# NrdH-redoxin and a Nanobody: Reading an Interface One Change at a Time

The target is NrdH-redoxin, from Bacillales.

Target sequence: MKPSVKIYTISTCSDCHQAKRYFKEHQIDFIEYNCEDNPEYAEEVLRLTGMQTVPTIVIDDQVFVGFADNFKEITALLG

Starting nanobody, numbered sequentially from its first residue: QVQLQESGGGLVQPGGSLRLSCAASGLTSDTDTIGWFRQAPGKEREFVAMINWRTGRTDYADSVKGRFTISRDNGKNTVYLQMDSLKPEDTAVYYCAAVLFLHSNSRSDSYWDSWGQGTQVTVSS

Predicted structure:
């Protein structure tokens, strides 16, 4: 069963680009929510984390604030 | 456009206290977080503390945890930095800053959108 992967981003976020590159290189399906496109996406990040932090990565029901800072945990979940 | 004005800096002895204020005008839905940075002579500007304007959630640099407290007054559009147990190492120009989206490297000053002019804090016997 493949995990559900969602990532909340903005266009200028280098850590967001690193996360998306990792997902693509490892054949991980993900849904990108660019917060610049729809303010509801930024509101969801605020509800999930208490701050509008990018990237916010949701794997199934686990929320990670930042990709590089959570690299070990994220890659352990995704294989 | 958010405009930020710091006040409350000054000269204080070691172990003393100061309260800095950051008055924010023009706050809009485009501001999520207000924070403080500081820059000592010859050093890079470093993160001190931040507070989410809507939720009140805070974060602190390790070097100031337990000594500094960031807070807000919603009725006055003002953020405060209460600085207790001051040390000579706290001597710096303190800057208030604002940002809409926190990058995972939010402690880097390059990601913050708006800045005040700075207020000098000097801790000296």
């Amino acid at each position: 069963m493949k995990p559900s992967v969602k990532i909340y981003t903005i266009s200028t976020c280098s850590d967001c680009h690193q996360a998306k590159r990792y997902f693509k290189e490892h054949q991980i399906d993900f849904i990108e929510y660019n917060c610049e496109d729809n303010p509801e996406y930024a509101e969801e990040v605020l509800r999930l984390t208490g701050m509008q932090t990018v990237p916010t990565i949701v794997i199934d029901d686990q929320v990670f604030v930042g990709f590089a800072d959570n690299f070990k945990e994220i890659t352990a979940l995704l294989g | 456009q958010v405009q930020l004005q710091e006040s409350g800096g000054g000269l204080v002895q070691p172990g003393g206290s100061l309260r800095l204020s950051c008055a924010a005008s023009g706050l809009t839905s485009d501001t999520d977080t207000i924070g403080w940075f500081r820059q000592a002579p010859g050093k890079e500007r470093e993160f001190v503390a931040m507070i989410n304007w809507r939720t009140g959630r805070t974060d602190y640099a390790d070097s100031v945890k337990g000594r500094f407290t960031i807070s807000r007054d919603n009725g006055k559009n003002t953020v405060y930095l209460q600085m207790d147990s001051l040390k000579p190492e706290d001597t710096a120009v303190y800057y208030c800053a604002a940002v809409l989206f926190l990058h995972s490297n939010s402690r880097s000053d390059s990601y913050w959108d708006s800045w005040g002019q700075g207020t000098q804090v000097t801790v000296s016997s």

The structures and the direction of every binding change here are computed predictions; none has been confirmed by measurement.

## CDR2 and CDR3, the second and third binding loops

Would you expect L102K, a change in the middle of the binder's CDR3, to loosen its hold on the target?

Prediction: yes, it loosens, and the starting design stays the current lead. The change swaps an oily side chain for a long, positively charged one. Neither design has a modelled pose solid enough to read, so the contacts can't tell us why.

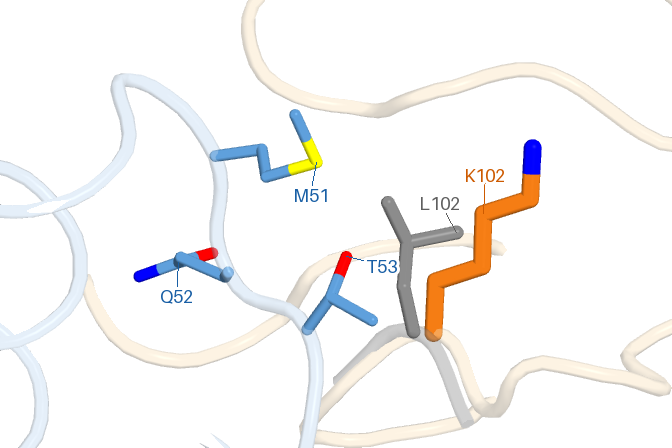
Close-up of L102K in the binder, with the old side chain gray, the new one orange, and the target's Met51, Gln52 and Thr53 in blue. The close-ups each come from a single predicted structure, whose polar contacts are dashed; some don't hold up in repeat predictions, and the text doesn't count them.

Now move to CDR2. Assess whether the T55I variant is likely to gain or lose affinity for the target.

Prediction: likely neither; affinity probably holds, and the current lead stays. Threonine gives up its hydroxyl for isoleucine's larger, wholly nonpolar side chain. Again there is no dependable pose on either side of the comparison, so the structure offers no explanation.

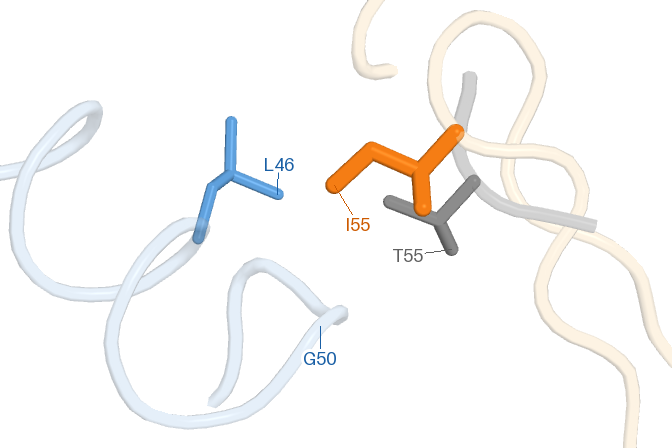
Close-up of T55I in the binder, with the target's Leu46 and Gly50.

Back to CDR3, two residues past Leu102. With respect to the target, is the S104N variant predicted to be an improvement on the current lead?

Prediction: yes, an improvement, and S104N becomes the current lead. Its pose can now be read with confidence. The binder's Asn104 rests against the target's Asp15, hydrogen-bonds to Asp69, and pairs backbone to backbone with Val54. A polar, uncharged amide plausibly suits a spot with two acidic residues nearby. What Ser104 did before is unknown, so the gain can't be traced contact by contact.

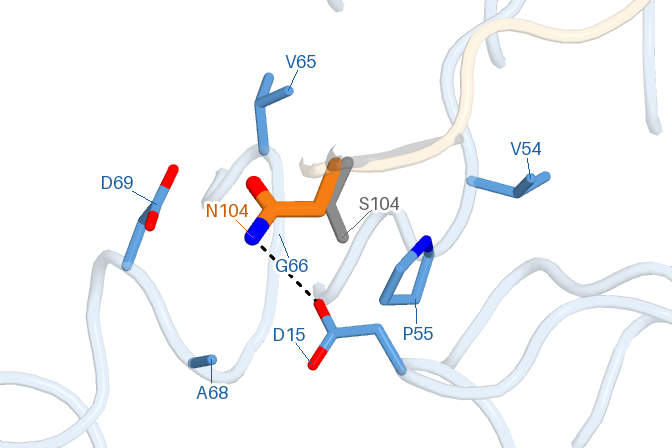
Close-up of S104N in the binder, with the target's Asp15, Val54, Pro55, Val65, Gly66, Ala68 and Asp69.

What happens to binding of the target when the binder carries R54S, in CDR2?

Prediction: binding probably deteriorates, and the current lead stays. The binder's Arg54 forms a salt bridge with the target's Glu43, lies against Leu46 and hydrogen-bonds to Gln52. With serine, the model no longer settles on a reliable pose. The likely reason is charge: serine is too short and has no positive charge to offer Glu43.

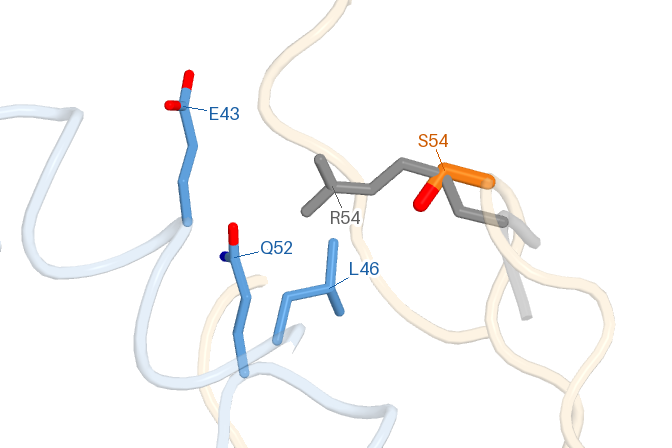
Close-up of R54S in the binder, with the target's Glu43, Leu46 and Gln52.

Were the binder to carry N52T, also in CDR2, how would it fare against the target relative to the current lead?

Prediction: likely worse than the current lead, which therefore stays. The binder's Asn52 sits against the target's Met51, and that is its only listed contact. Threonine is about as large and still polar, yet its pose can't be trusted. The contacts don't explain why so modest a change should cost anything.

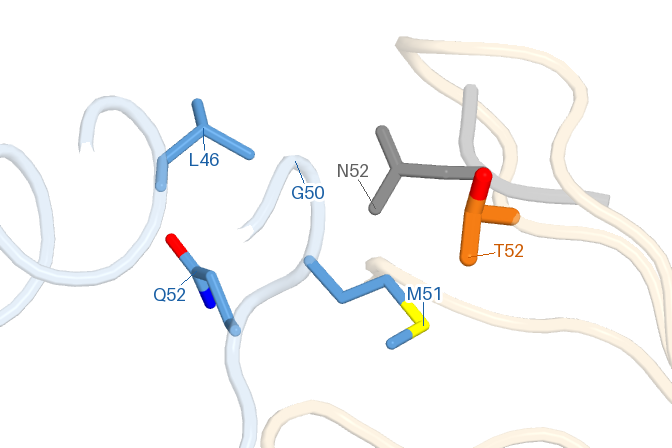
Close-up of N52T in the binder, with the target's Leu46, Gly50, Met51 and Gln52.

## CDR3 position 104 and CDR2 position 52

Would you expect N104F to loosen this binder's hold on the target?

Prediction: yes, it loosens, and by a large margin; the current lead stays. Asn104 is the CDR3 residue that touches the target's Asp15, bonds to Asp69 and pairs with the backbone of Val54. With phenylalanine, no trustworthy pose remains in which to find those contacts. A bulky, nonpolar ring is probably a poor substitute for a small polar group beside two acidic residues.

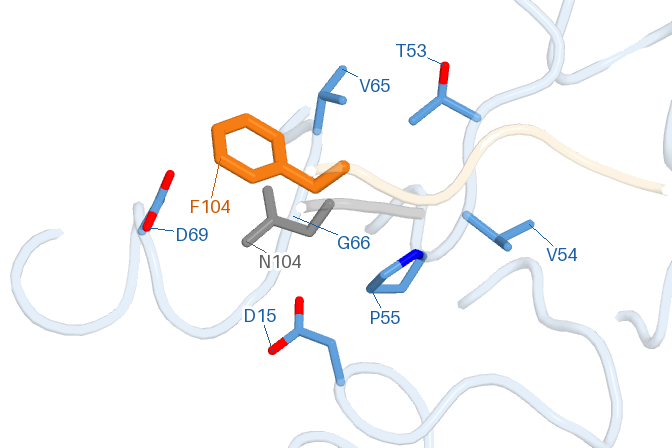
Close-up of N104F in the binder, with the target's Asp15, Thr53, Val54, Pro55, Val65, Gly66 and Asp69.

Return to the CDR2 residue facing Met51. Is the N52S variant likely to gain or lose affinity for the target?

Prediction: likely to gain affinity, and N52S joins S104N in the current lead. The surprise is that the new side chain does less: Ser52 has only glancing contact with the target's Leu46, Gly50 and Met51. Elsewhere, the backbone of the binder's Leu102 gains a hydrogen bond to Thr53, while Asp32 in CDR1 loses one to the backbone of Gln52. Perhaps the smaller side chain lets neighboring parts settle better, though the contacts alone don't prove it.

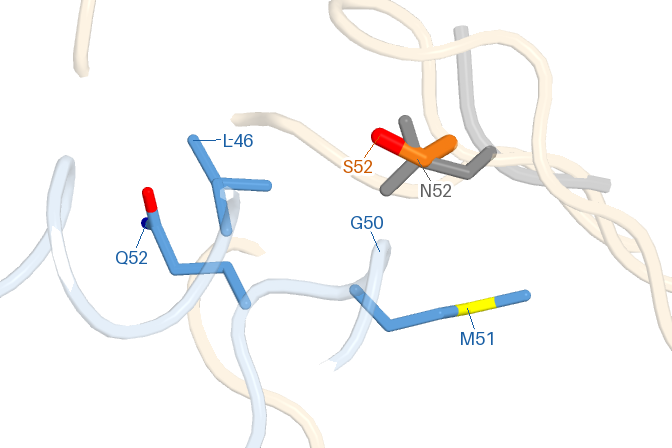
Close-up of N52S in the binder, with the target's Leu46, Gly50, Met51 and Gln52.

With respect to the target, is H103Q+N104S, a pair of adjacent changes in CDR3, predicted to be an improvement on the current lead?

Prediction: no, roughly equal, so the current lead stays. His103 lies against the target's Cys13, and Gln103 does the same. Asn104's packing on Asp15 gives way to a hydrogen bond from Ser104, and the backbone pairing with Val54 survives. Further off, the binder's Thr31 picks up contacts with Leu46 and Gln52, while Arg54 loses its packing on Leu46 and Leu102 loses its backbone bond to Thr53. The gains and losses may roughly cancel, but the pair can't tell us what either change does alone.

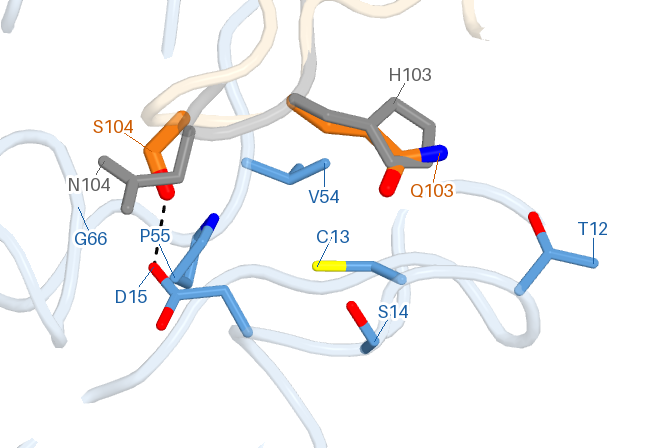
Close-up of H103Q+N104S in the binder, with the target's Thr12, Cys13, Ser14, Asp15, Val54, Pro55 and Gly66.

## CDR1 and the shoulders of CDR3

What happens to binding of the target when the binder carries D32S+L100K, one change in CDR1 and one early in CDR3?

Prediction: binding probably improves, and both changes enter the current lead. Yet the local contacts look the same: residue 32 still rests on the target's Gln52, and residue 100 still hydrogen-bonds to Gln52 through its own backbone. Leu102 even loses its backbone bond to Thr53. One possible reason is charge, since the pair removes a negative charge and adds a positive one, facing a target that is acidic overall. Which change matters more remains open.

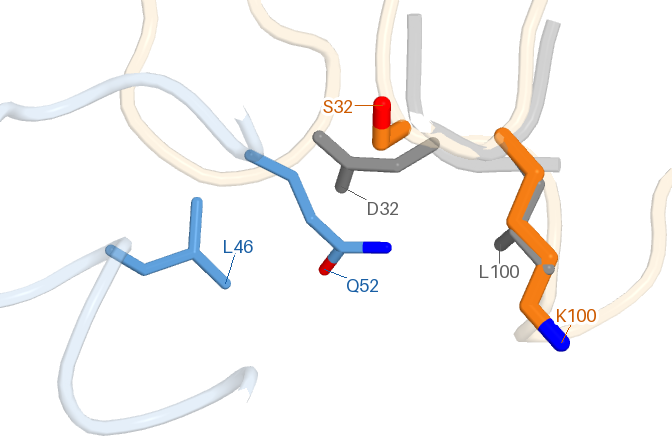
Close-up of D32S+L100K in the binder, with the target's Leu46 and Gln52.

Were the binder to carry H103V, in CDR3, how would it fare against the target relative to the current lead?

Prediction: likely on par with the current lead, which stays. Histidine's packing on the target's Cys13 shrinks to a light touch on Cys13 and Val54. Meanwhile, the backbone of Leu102 regains its hydrogen bond to Thr53, which may offset the loss. On this evidence, the histidine ring isn't essential.

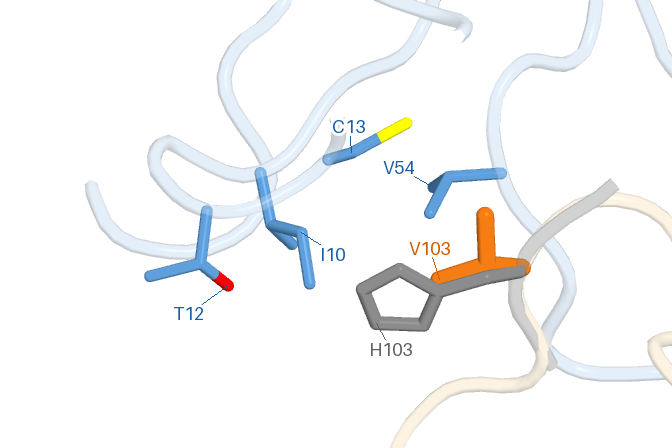
Close-up of H103V in the binder, with the target's Ile10, Thr12, Cys13 and Val54.

Would you expect R57I+H103Y, one change in CDR2 and one in CDR3, to loosen this binder's hold on the target?

Prediction: yes, it loosens, and severely; the current lead stays. The binder's Arg57 hydrogen-bonds to the backbone of the target's Thr49 and lies along Gly50 and Met51, while His103 covers Cys13. With both changed, no dependable pose is left. Isoleucine can't form arginine's side-chain hydrogen bond, and tyrosine is bulkier than histidine, but this design can't say which change does the damage.

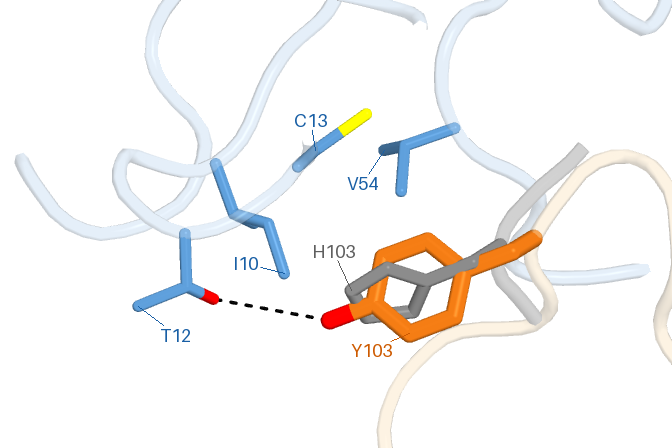
Close-up of H103Y in the binder, with the target's Ile10, Thr12, Cys13 and Val54.

## Leu102 and the CDR2 residues beside it

Leu102 now has a pose we can read. Assess whether the L102Y variant is likely to gain or lose affinity for the target.

Prediction: likely to lose affinity, and a great deal of it; the current lead stays. The binder's Leu102 nestles against the target's Met51 and Thr53, and its backbone pairs with Gln52 and Val54. Tyrosine brings a larger, aromatic side chain, and the reliable pose disappears. Its bulk is the likely problem, in a place where leucine is already well accommodated.

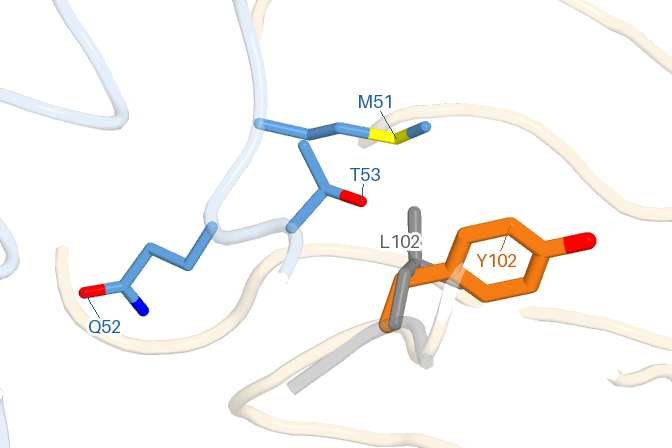
Close-up of L102Y in the binder, with the target's Met51, Gln52 and Thr53.

With respect to the target, is R57T, in CDR2, predicted to be an improvement on the current lead?

Prediction: no, roughly equal, so the current lead stays. Threonine loses arginine's hydrogen bond to the backbone of the target's Thr49 but still packs on Gly50 and Met51. That remaining contact may be enough. So Arg57 looks replaceable here, at least by a small polar residue.

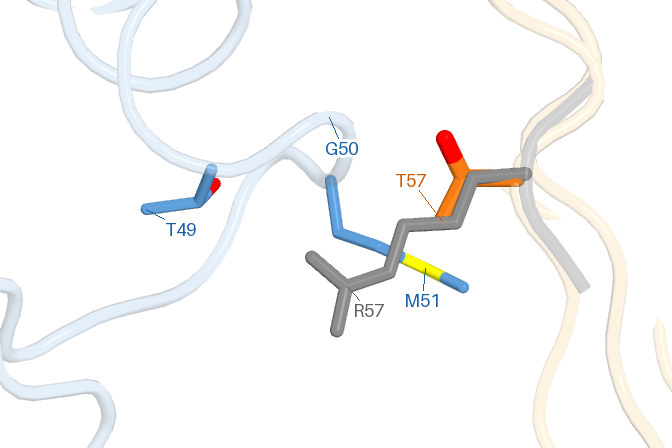
Close-up of R57T in the binder, with the target's Thr49, Gly50 and Met51.

What happens to binding of the target when the binder carries S52R, in CDR2?

Prediction: binding probably deteriorates sharply, and the current lead stays. Ser52 is a small residue resting on the target's Met51. Arginine is far larger and charged, and no trustworthy pose comes with it. Size is the likeliest objection: there may simply be too little room.

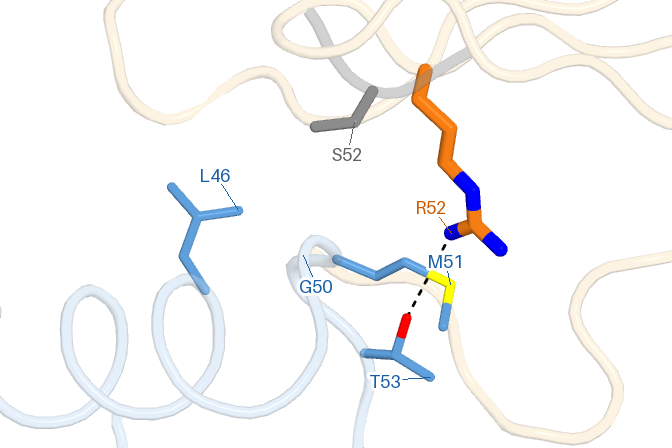
Close-up of S52R in the binder, with the target's Leu46, Gly50, Met51 and Thr53.

## Along CDR3, from Phe101 to Ser106

Were the binder to carry H103W+N104Y, how would it fare against the target relative to the current lead?

Prediction: likely far worse than the current lead, which stays. His103 packs on the target's Cys13; Asn104 touches Asp15 and pairs with the backbone of Val54. Two large aromatic side chains replace them, and no solid pose survives. Crowding is a fair inference, but the two changes came together and the blame can't be divided.

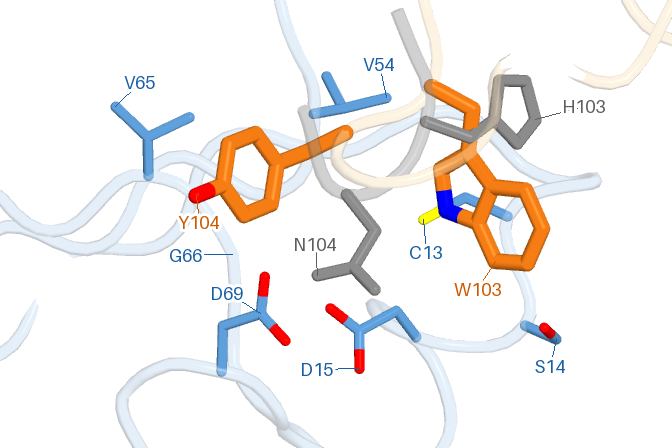
Close-up of H103W+N104Y in the binder, with the target's Cys13, Ser14, Asp15, Val54, Val65, Gly66 and Asp69.

Would you expect L102F to loosen this binder's hold on the target?

Prediction: yes, it loosens, again by a large margin, and the current lead stays. Phenylalanine is as oily as one could ask, yet the pose that held Leu102 against the target's Met51 and Thr53 is no longer reliable. Since this ring lacks tyrosine's hydroxyl, polarity can't be the whole story at 102; the bulk of the ring is the likelier fault.

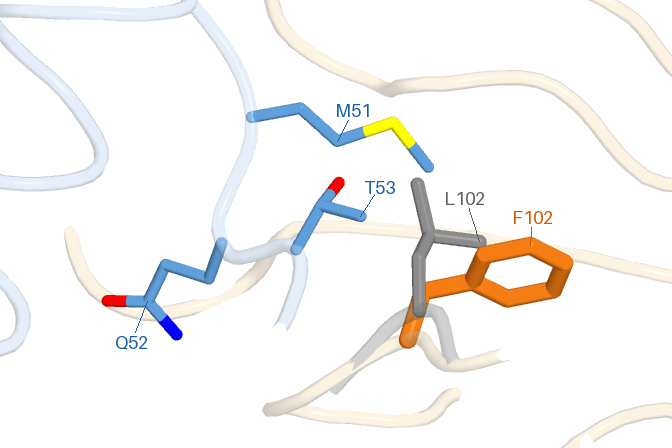
Close-up of L102F in the binder, with the target's Met51, Gln52 and Thr53.

The target's Asp15 is negatively charged, so consider a positive partner. Is the N104K variant likely to gain or lose affinity?

Prediction: likely to lose affinity, and heavily; the current lead stays. Asn104's packing on Asp15 and its backbone pairing with Val54 can't be found in any dependable pose of the lysine variant. Opposite charge alone evidently doesn't rescue the design. Lysine's greater length may be what the site can't accept.

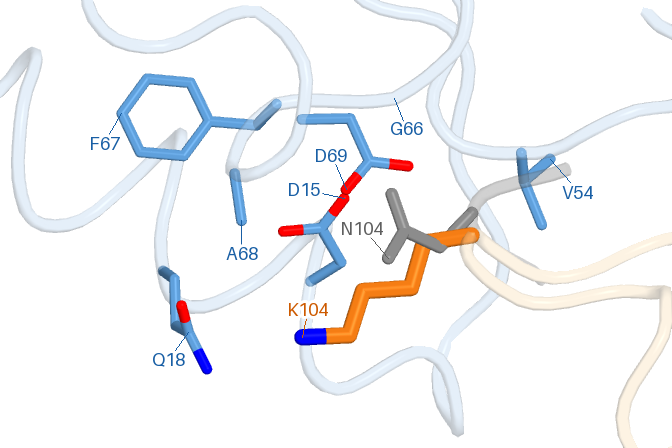
Close-up of N104K in the binder, with the target's Asp15, Gln18, Val54, Gly66, Phe67, Ala68 and Asp69.

With respect to the target, is S106G, further along CDR3, predicted to be an improvement on the current lead?

Prediction: yes, a large improvement, and S106G becomes the current lead. Residue 106 has no lasting contact with the target before or after, so the benefit must be indirect. The backbones of Leu102 and Asn104 each gain a hydrogen bond to the target's Thr53. Glycine has no side chain, which may give the loop more freedom to settle.

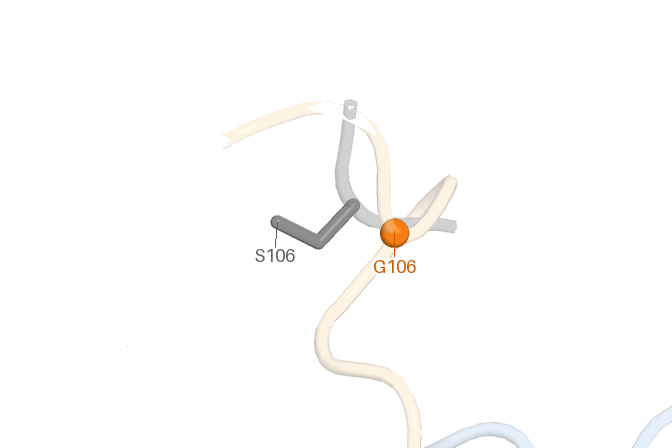
Close-up of S106G in the binder, where no target residue is close enough to be drawn.

What happens to binding of the target when the binder carries F101G, also in CDR3?

Prediction: binding probably deteriorates severely, and the current lead stays. The binder's Phe101 packs on the target's Ile10, Cys35, Ala42, Gln52 and Val54, a broad and largely nonpolar patch. Glycine has no side chain to cover it, and the reliable pose is lost. Losing that large hydrophobic surface is the likely cause.

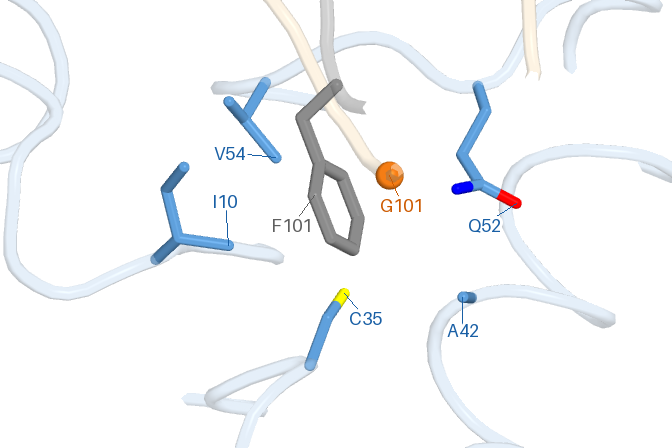
Close-up of F101G in the binder, the variant laid onto the earlier design's pose, with the target's Ile10, Cys35, Ala42, Gln52 and Val54.

## The overall best design

The overall best is the design that took on S106G. It also carries S104N, N52S, D32S and L100K, and it is predicted to bind far better than the starting design.

Final sequence: QVQLQESGGGLVQPGGSLRLSCAASGLTSDTSTIGWFRQAPGKEREFVAMISWRTGRTDYADSVKGRFTISRDNGKNTVYLQMDSLKPEDTAVYYCAAVKFLHNNGRSDSYWDSWGQGTQVTVSS

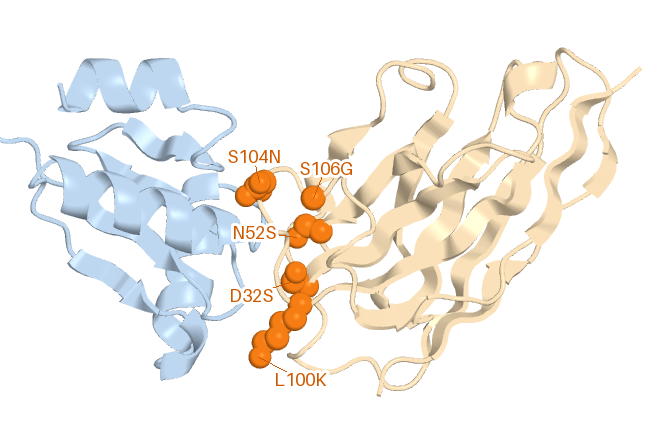
The whole final complex, with the target pale blue, the binder pale orange, and the side chains that differ from the start as orange spheres.

## What this target wants from a binder

The predictions favor a CDR3 that carries most of the interface. At 101, they favor a large hydrophobic side chain to cover the patch around the target's Ile10, Ala42 and Val54; phenylalanine does this, and glycine is the only alternative tried. At 102, they favor leucine: lysine, tyrosine and phenylalanine all fare worse. At 104, a small polar residue looks best. Asparagine leads, and serine held level when paired with H103Q, while phenylalanine and lysine each cost dearly.

Position 103 looks more forgiving, since valine holds level. Tyrosine and tryptophan appeared there only in failing pairs, so they are suspect rather than condemned. At 106, glycine helps without touching the target, a reminder that a loop's shape can matter as much as its contacts.

In CDR2, the predictions favor keeping Arg54, whose positive charge answers the target's Glu43. Position 52 favors serine over asparagine, threonine or arginine; size may explain the arginine result, but not the whole ranking. Position 57 tolerates threonine, while isoleucine remains unresolved. Thr55 hydrogen-bonds to the backbone of Gly50 in the final model, though isoleucine there made no clear difference in the starting design.

Serine at 32 and lysine at 100 are favored as a pair, not yet as individuals. Above all, the predictions advise against bulky aromatic rings at 102 and 104, and against assuming that a charge opposite an acidic residue is enough: it seems to serve at 54 and fails at 104.